Substitutions in a nanobody designed against ribosomal silencing factor RsfS

Target, RsfS from Verrucomicrobiota: MDSRKLALLCRELADNKKAEDIAILDVRELSSVTDYFVIASGTSEPHLRAIVDEITDKLRDEHDVRPKAIDGTLQAAWVVLDYFDVIVHVMRQDVRERYDLETLWGDAPRLKPRQRRTRTPSRKA

Starting nanobody, numbered sequentially along the chain: EVQLVESGGGLVQPGGSLTLSCAASGFTVSSYLMAWYRQAPGKKRELVAGIPSNGRTNYADSVKGRFTISRDNAKNSVYLQMNSLRAEDTAVYYCAASERGYILPGRDVYWGQGTLVTVSS

Predicted starting complex, target first:
């Protein structure tokens, strides 16, 4: 699956479980280790679990996509799903603010939230 | 074999300046995400500044305009220039390094021992 499509799908799956403040950082021109970071917040350990399970179960069951690795823990309120070209961070909001991946990669373009738009500026050369 | 060594901490008056250094061995700093974190007494560790492998610098809002992170590839070192220091900047400052593009506590991150900065009159 194309890495951009996978990142957008991860956002949709996180949204299905009402993850908060979902961001996609495009790091293709900034990082050698992945194409996109998908960052999503949950409010509690059960909420974080629900988000993680929705992403992993649906990608496996509906797309035959499995992570290379799963790092972090629900107890630490930060789980990392490594899908090679997409790395998903599911975090409690306070942990997300303290470690602040979005500041670390503050120059990364963001993929816009899903919206109905008829014209978007072209990024032609 | 991978090692990060911070230095340059000390006691300084409000409004003063300090330069922190982080010397790295066992890897090349230009290939890693390098960051400074700090931990004030009774508080949790928080981001101060970062410099990814592409060299673009990013800062927490609380330090923007006062702190500058930089990298010297020849010395394999990262620095934090701290100006206009305030009492709330008192903390142990830690250098961190990650090949993975994020600083996940407790796993796959290299941390230095920390250097204490005390801002007091």
């Amino acid at each position: 699956m194309d890495s951009r499509k996978l990142a957008l799908l991860c956002r949709e799956l996180a949204d299905n479980k009402k993850a908060e403040d979902i961001a996609i950082l495009d790091v293709r021109e900034l990082s050698s280790v992945t194409d996109y970071f998908v960052i999503a917040s949950g409010t509690s350990e059960p909420h974080l679990r629900a988000i993680v399970d929705e992403i992993t179960d649906k990608l496996r069951d509906e797309h035959d996509v499995r992570p290379k690795a799963i790092d972090g823990t629900l107890q630490a309120a930060w789980v990392v799903l490594d899908y090679f070209d997409v790395i998903v961070h599911v975090m409690r909001q306070d942990v997300r603010e303290r470690y602040d991946l979005e500041t670390l990669w503050g120059d990364a373009p963001r993929l816009k939230p899903r919206q109905r738009r008829t014209r978007t500026p072209s990024r032609k050369a | 074999e991978v090692q990060l060594v911070e230095s340059g901490g000390g006691l300084v008056q409000p409004g003063g300046s300090l330069t922190l250094s982080c010397a790295a061995s066992g890897f090349t700093v230009s290939s890693y995400l390098m960051a400074w974190y700090r931990q004030a007494p009774g508080k949790k560790r928080e981001l101060v500044a970062g410099i990814p492998s592409n060299g673009r610098t990013n800062y927490a809002d609380s330090v923007k305009g006062r702190f500058t992170i930089s990298r010297d590839n020849a010395k394999n070192s990262v620095y934090l220039q701290m100006n206009s220091l305030r009492a709330e900047d008192t903390a142990v400052y830690y250098c961190a390094a990650s090949e993975r593009g994020y600083i996940l506590p407790g796993r796959d991150v290299y941390w230095g021992q920390g250097t204490l900065v005390t801002v007091s009159s």

All structures and effects on binding described here are computed predictions, not measurements.

Round 1. Lysine in place of Arg56, in the binder's CDR2, is predicted to leave the hold on the target about as it is in the starting design. Both side chains lie against target Asp107, but only arginine forms a salt bridge with it. Keeping a positive charge near the aspartate may be enough, although a new salt bridge between binder Arg107 and target Asp71 could also compensate. The starting design remains the template, the best design so far and the one on which the next round builds.

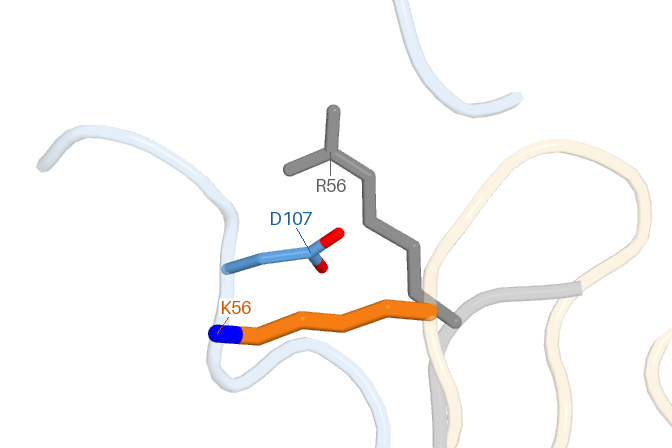
Lysine (orange) in place of binder Arg56 (gray), with target Asp107 (blue). Here and below, any dashes link polar atoms that lie close in one sampled model; the text goes by what most predictions agree on, which may be fewer bonds.

Round 2. With phenylalanine in place of Pro52 in CDR2, predicted binding rises. Proline rests on target Trp105 alone, whereas the larger aromatic ring also reaches target Leu104, probably burying more of this hydrophobic patch. Binder Arg56 and Asn58 gain hydrogen bonds to the target's Leu30 backbone and Asp107, respectively, while some contacts with target Arg98 and Thr103 lapse. Phe52 enters the template.

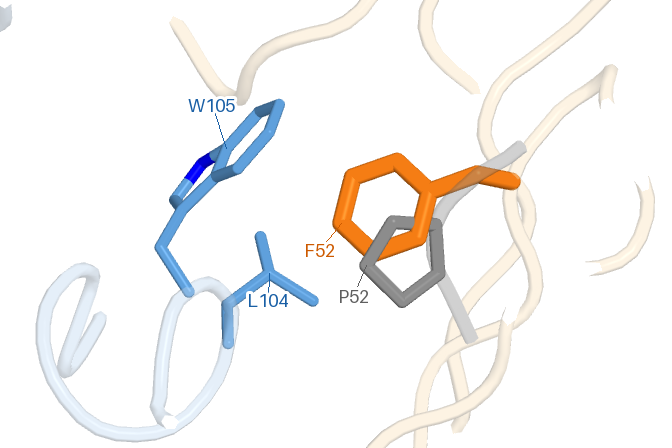
Phenylalanine in place of binder Pro52, with target Leu104 and Trp105.

Round 3. Glutamate in place of Gly101 in CDR3 is expected to leave the nanobody binding more tightly than the template. Glycine only grazes target Trp105. Glutamate lies against target Ser31, Val33 and Trp105, hydrogen-bonds to Ser31, and bonds through its backbone to Trp105. The gain plausibly comes from a side chain that fills unused space and offers the serine a polar partner. Glu101 is carried forward.

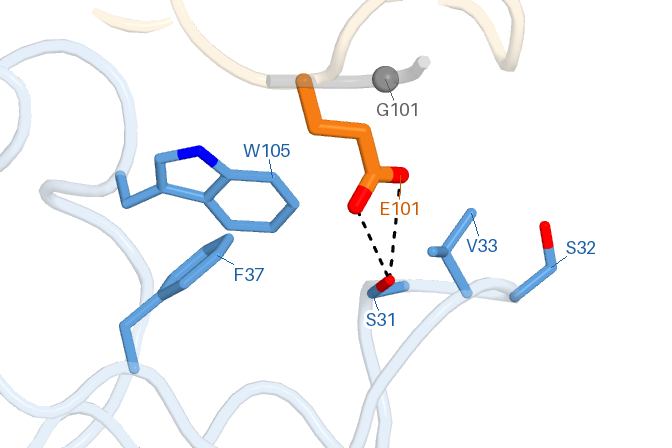
Glutamate in place of binder Gly101, with target Ser31, Val33 and Trp105.

Round 4. The mutant with aspartate in place of Asn58 in CDR2 is predicted to bind far less avidly than the template. Asparagine hydrogen-bonds to the backbones of target Leu104 and Asp107, and to the Asp107 side chain. Aspartate still finds target backbone, at Gly106 and Asp107, but brings a negative charge close to Asp107, and the salt bridge from binder Arg56 disappears. Repulsion and the loss of the amide's hydrogen-bond donor are likely causes. The template keeps Asn58.

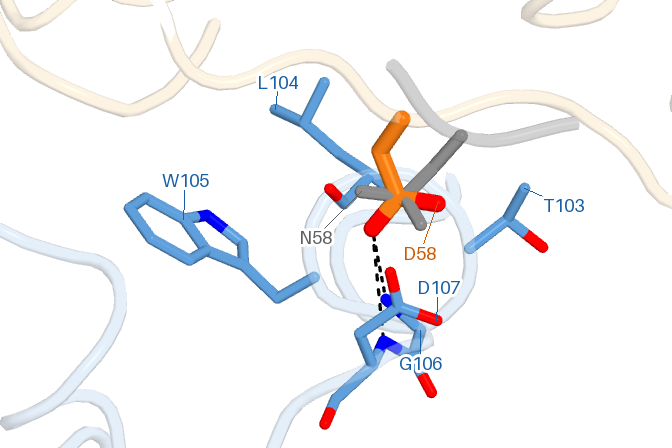
Aspartate in place of binder Asn58, with target Leu104, Gly106 and Asp107.

Round 5. Tyrosine in place of Gly50 in CDR2 leaves the modelled hold on the target far looser than the template's. Glycine makes only marginal contact with target Leu104, and the mutant cannot be placed reliably on the target, so its contacts are unknown. There may be no room for a large ring here. Gly50 stays.

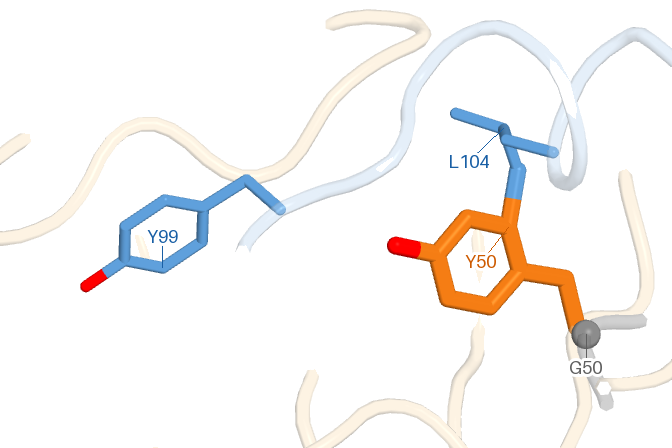
Tyrosine in place of binder Gly50, with target Tyr99 and Leu104.

Round 6. With asparagine in place of Pro105 in CDR3, computed binding falls. Proline sits against target Trp78 and Tyr99. Asparagine keeps the Trp78 contact and adds a hydrogen bond to its backbone, but gives up Tyr99. Binder Tyr102 also trades target His89 and Leu101 for Val33, and binder Leu104 leaves target Val80. The rigid proline ring may both suit the aromatic surface and hold the loop in shape, and it is retained.

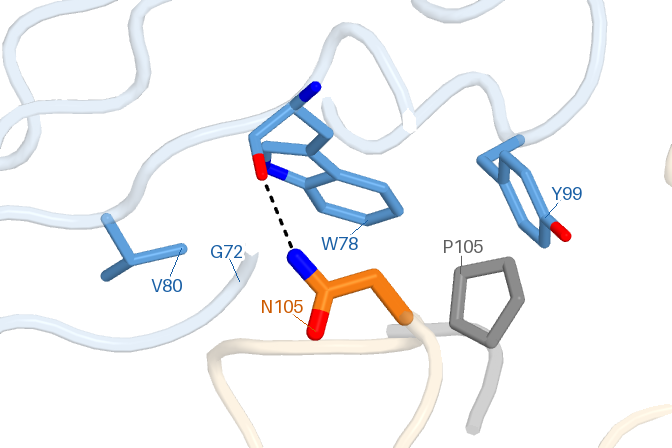
Asparagine in place of binder Pro105, with target Trp78, Val80 and Tyr99.

Round 7. Isoleucine in place of Val109 in CDR3 is expected to leave the nanobody binding less tightly. Valine has no consistent target contact, and isoleucine merely brushes target Tyr99. Binder Pro105 gains contact with target Gly72, but binder Tyr102 loses target Val80 and Leu101, and binder Leu104 loses target Trp78. This suggests that the added bulk shifts the loop. The template is unchanged.

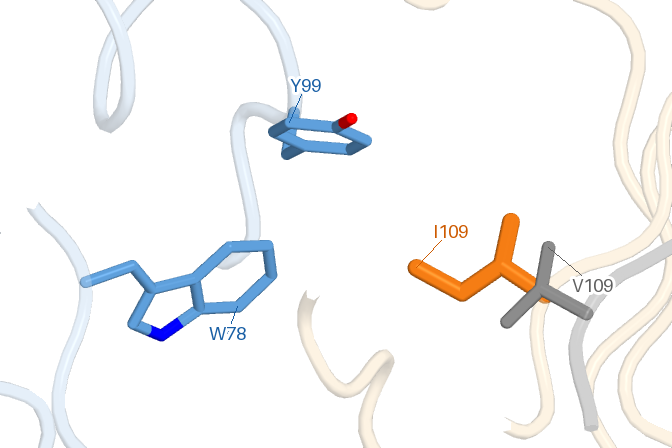
Isoleucine in place of binder Val109, with target Trp78 and Tyr99.

Round 8. The mutant with tryptophan in place of binder Arg56 is predicted to bind much less avidly than the template. Arginine now lies along target Leu30 and Trp105 while forming its salt bridge with Asp107. The tryptophan mutant yields no dependable model of the complex, so lost charge and added bulk are only possible explanations. The substitution is dropped.

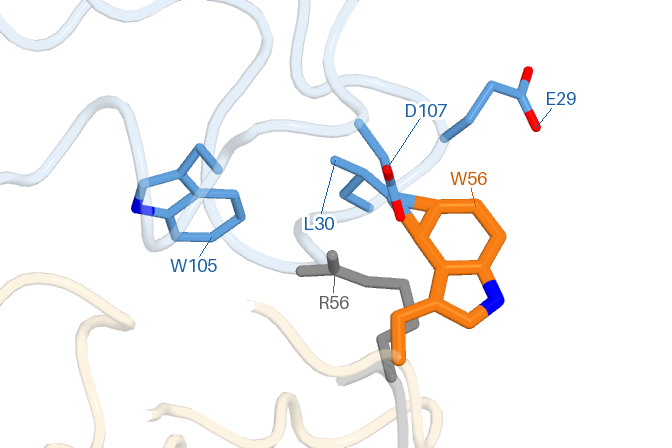
Tryptophan in place of binder Arg56, with target Leu30, Trp105 and Asp107.

Round 9. Leucine in place of binder Asn58 leaves the predicted grip on the target much looser. Leucine is similar in size and still touches target Leu104, but the hydrogen bonds to that residue and to target Asp107 are gone. Binder Tyr37 and Trp111 also lose their packing against target Tyr99, as they do in round 4. New contacts by binder Arg56 and Glu101 apparently cannot make up for these losses, and the template keeps asparagine.

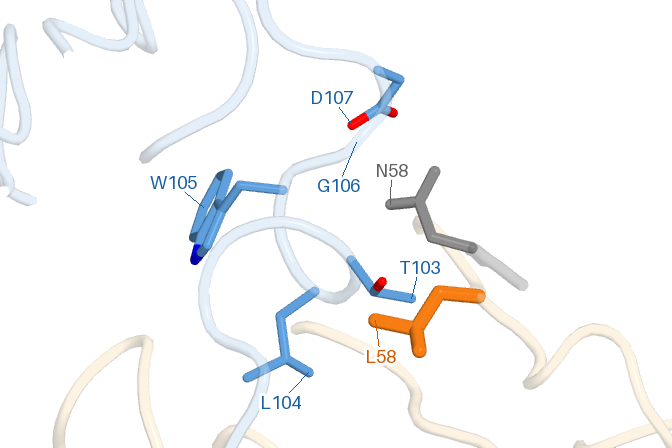
Leucine in place of binder Asn58, with target Leu104, Gly106 and Asp107.

Round 10. With alanine in place of binder Phe52, modelled binding falls. The phenyl ring covers target Leu104 and Trp105, whereas the methyl group makes no lasting contact with the target. Binder Asn58 gains a hydrogen bond to the target's Gly106 backbone, which seems insufficient to compensate. Together with round 2, this argues for a large hydrophobic side chain here. Phe52 remains.

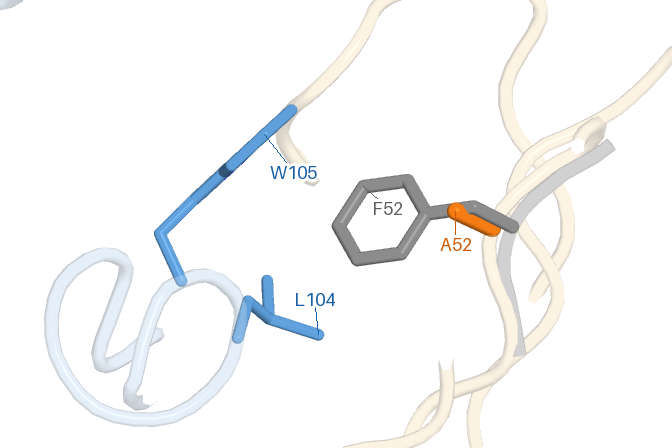
Alanine in place of binder Phe52, with target Leu104 and Trp105.

Round 11. Phenylalanine in place of Ile103 in CDR3 is expected to leave the nanobody binding more tightly. Isoleucine only skims target Trp78, Tyr99 and Leu104, while phenylalanine settles against that leucine. Closer hydrophobic packing probably outweighs the loss of contact between binder Trp111 and target Tyr99. Phe103 joins the template.

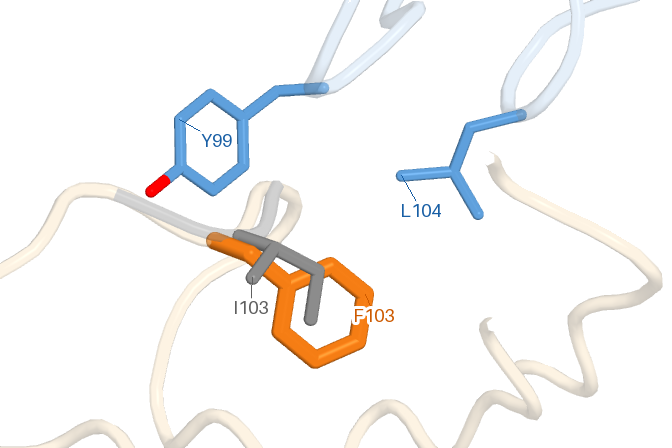
Phenylalanine in place of binder Ile103, with target Tyr99 and Leu104.

Round 12. The mutant with tyrosine in place of binder Arg56 is computed to bind far less avidly than the template. Tyrosine touches target Leu30 and Asp107 but not Trp105, and offers Asp107 a hydrogen bond instead of a salt bridge. Binder Asn58 also loses its side-chain contacts with that aspartate. A neutral donor appears to be a poor replacement for a positive charge, and the substitution is not kept.

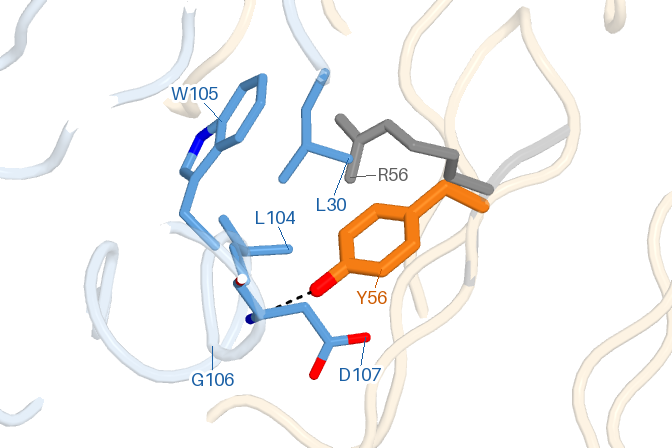
Tyrosine in place of binder Arg56, with target Leu30, Trp105 and Asp107.

Round 13. Serine in place of Asn54 in CDR2 leaves the predicted hold on the target essentially as it is. Asparagine scarcely reaches target Leu30, and serine has no regular partner on the target. The position seems peripheral enough to accept either small polar residue. The template retains Asn54.

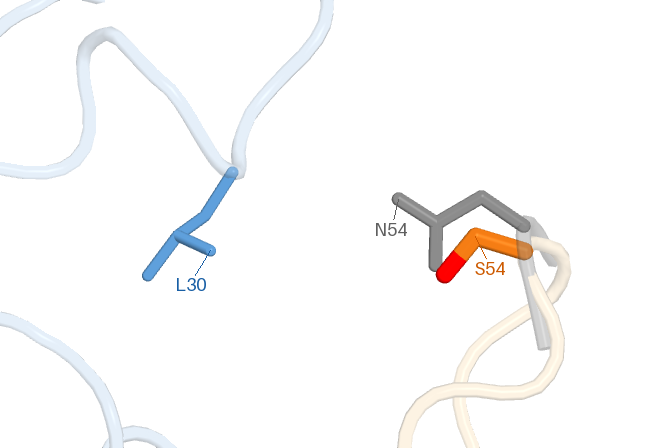
Serine in place of binder Asn54, with target Leu30.

Round 14. With glutamine in place of binder Arg56, predicted binding falls steeply. Glutamine preserves the contact with target Leu30, but neither the Trp105 contact nor the Asp107 salt bridge. Elsewhere, binder Tyr102 gains target Ile87 and binder Leu47 loses target Asp100. A long polar side chain apparently does not suffice without the charge. Arg56 stays.

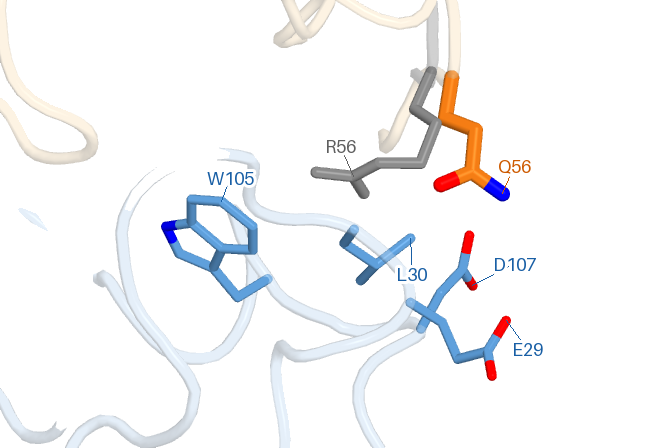
Glutamine in place of binder Arg56, with target Leu30, Trp105 and Asp107.

Round 15. Valine in place of binder Arg56 is expected to leave the nanobody binding far less tightly. Of arginine's partners on the target, the short nonpolar side chain reaches only Leu30, and binder Asn58 again loses its side-chain contacts with target Asp107. Arginine may therefore help position the aspartate as well as pair with its charge. The template is unchanged.

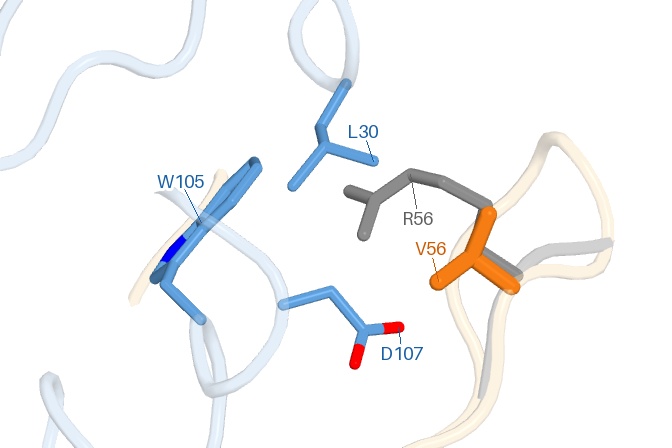
Valine in place of binder Arg56, with target Leu30, Trp105 and Asp107.

Round 16. The mutant with proline in place of binder Asn58 is predicted to bind less avidly than the template. Proline rests on target Leu104 but cannot donate a hydrogen bond, and the loss of asparagine's bonds to target Leu104 and Asp107 probably explains the decline. Its own contacts do not show why it costs less than leucine does here. Asn58 is retained.

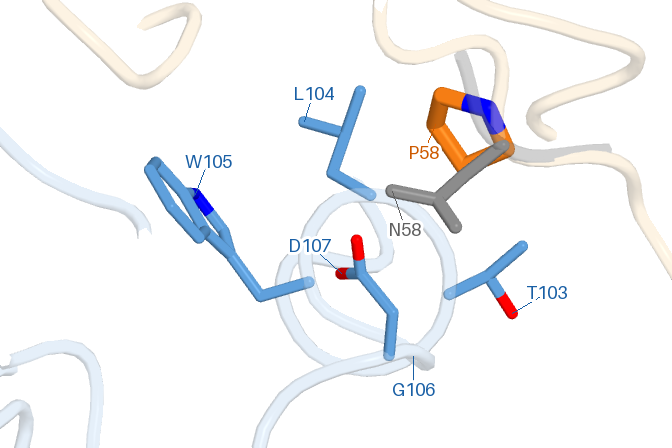
Proline in place of binder Asn58, with target Leu104, Gly106 and Asp107.

The best design overall is the template from round 11, with phenylalanine in place of Pro52, glutamate in place of Gly101 and phenylalanine in place of Ile103. It is predicted to bind far better than the starting nanobody, and its interface is modelled with confidence.

Final nanobody: EVQLVESGGGLVQPGGSLTLSCAASGFTVSSYLMAWYRQAPGKKRELVAGIFSNGRTNYADSVKGRFTISRDNAKNSVYLQMNSLRAEDTAVYYCAASEREYFLPGRDVYWGQGTLVTVSS

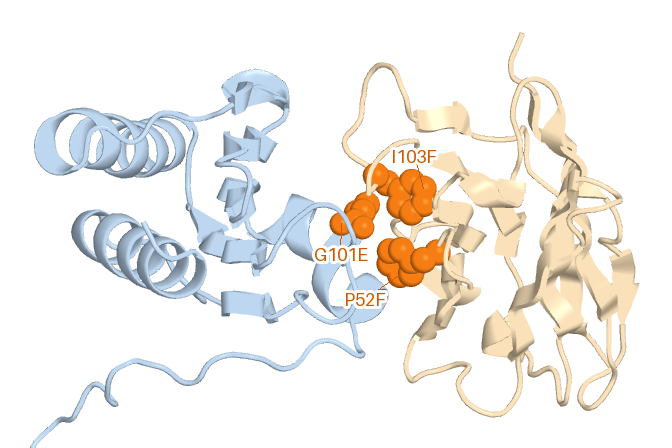
The whole final complex, with the target in pale blue, the binder in pale orange, and binder Phe52, Glu101 and Phe103 as orange spheres.

The predictions favor a binder that covers target Leu104 and Trp105 with hydrophobic side chains and meets target Asp107 with complementary polar ones. Phenylalanines at binder positions 52 and 103 join Leu33 and Leu47 around the target leucine, while glutamate at 101 spans target Ser31, Val33 and Trp105. Facing target Asp107, the preference is for arginine or lysine at binder position 56 and the amide of asparagine at 58. In CDR3, binder Tyr102, Leu104 and Pro105 cover the surface around target Phe37, Trp78, Val80 and Tyr99. Binder Arg100 pairs with target Asp71 and binder Tyr37 with target Tyr99, although neither pairing is tested by substitution.

The predictions disfavor an uncharged residue at binder position 56, an acidic or nonpolar one at 58, and a small one at 52. They also favor leaving Gly50 and Val109 without added bulk and keeping proline at 105, where a new hydrogen bond does not appear to repay the lost packing.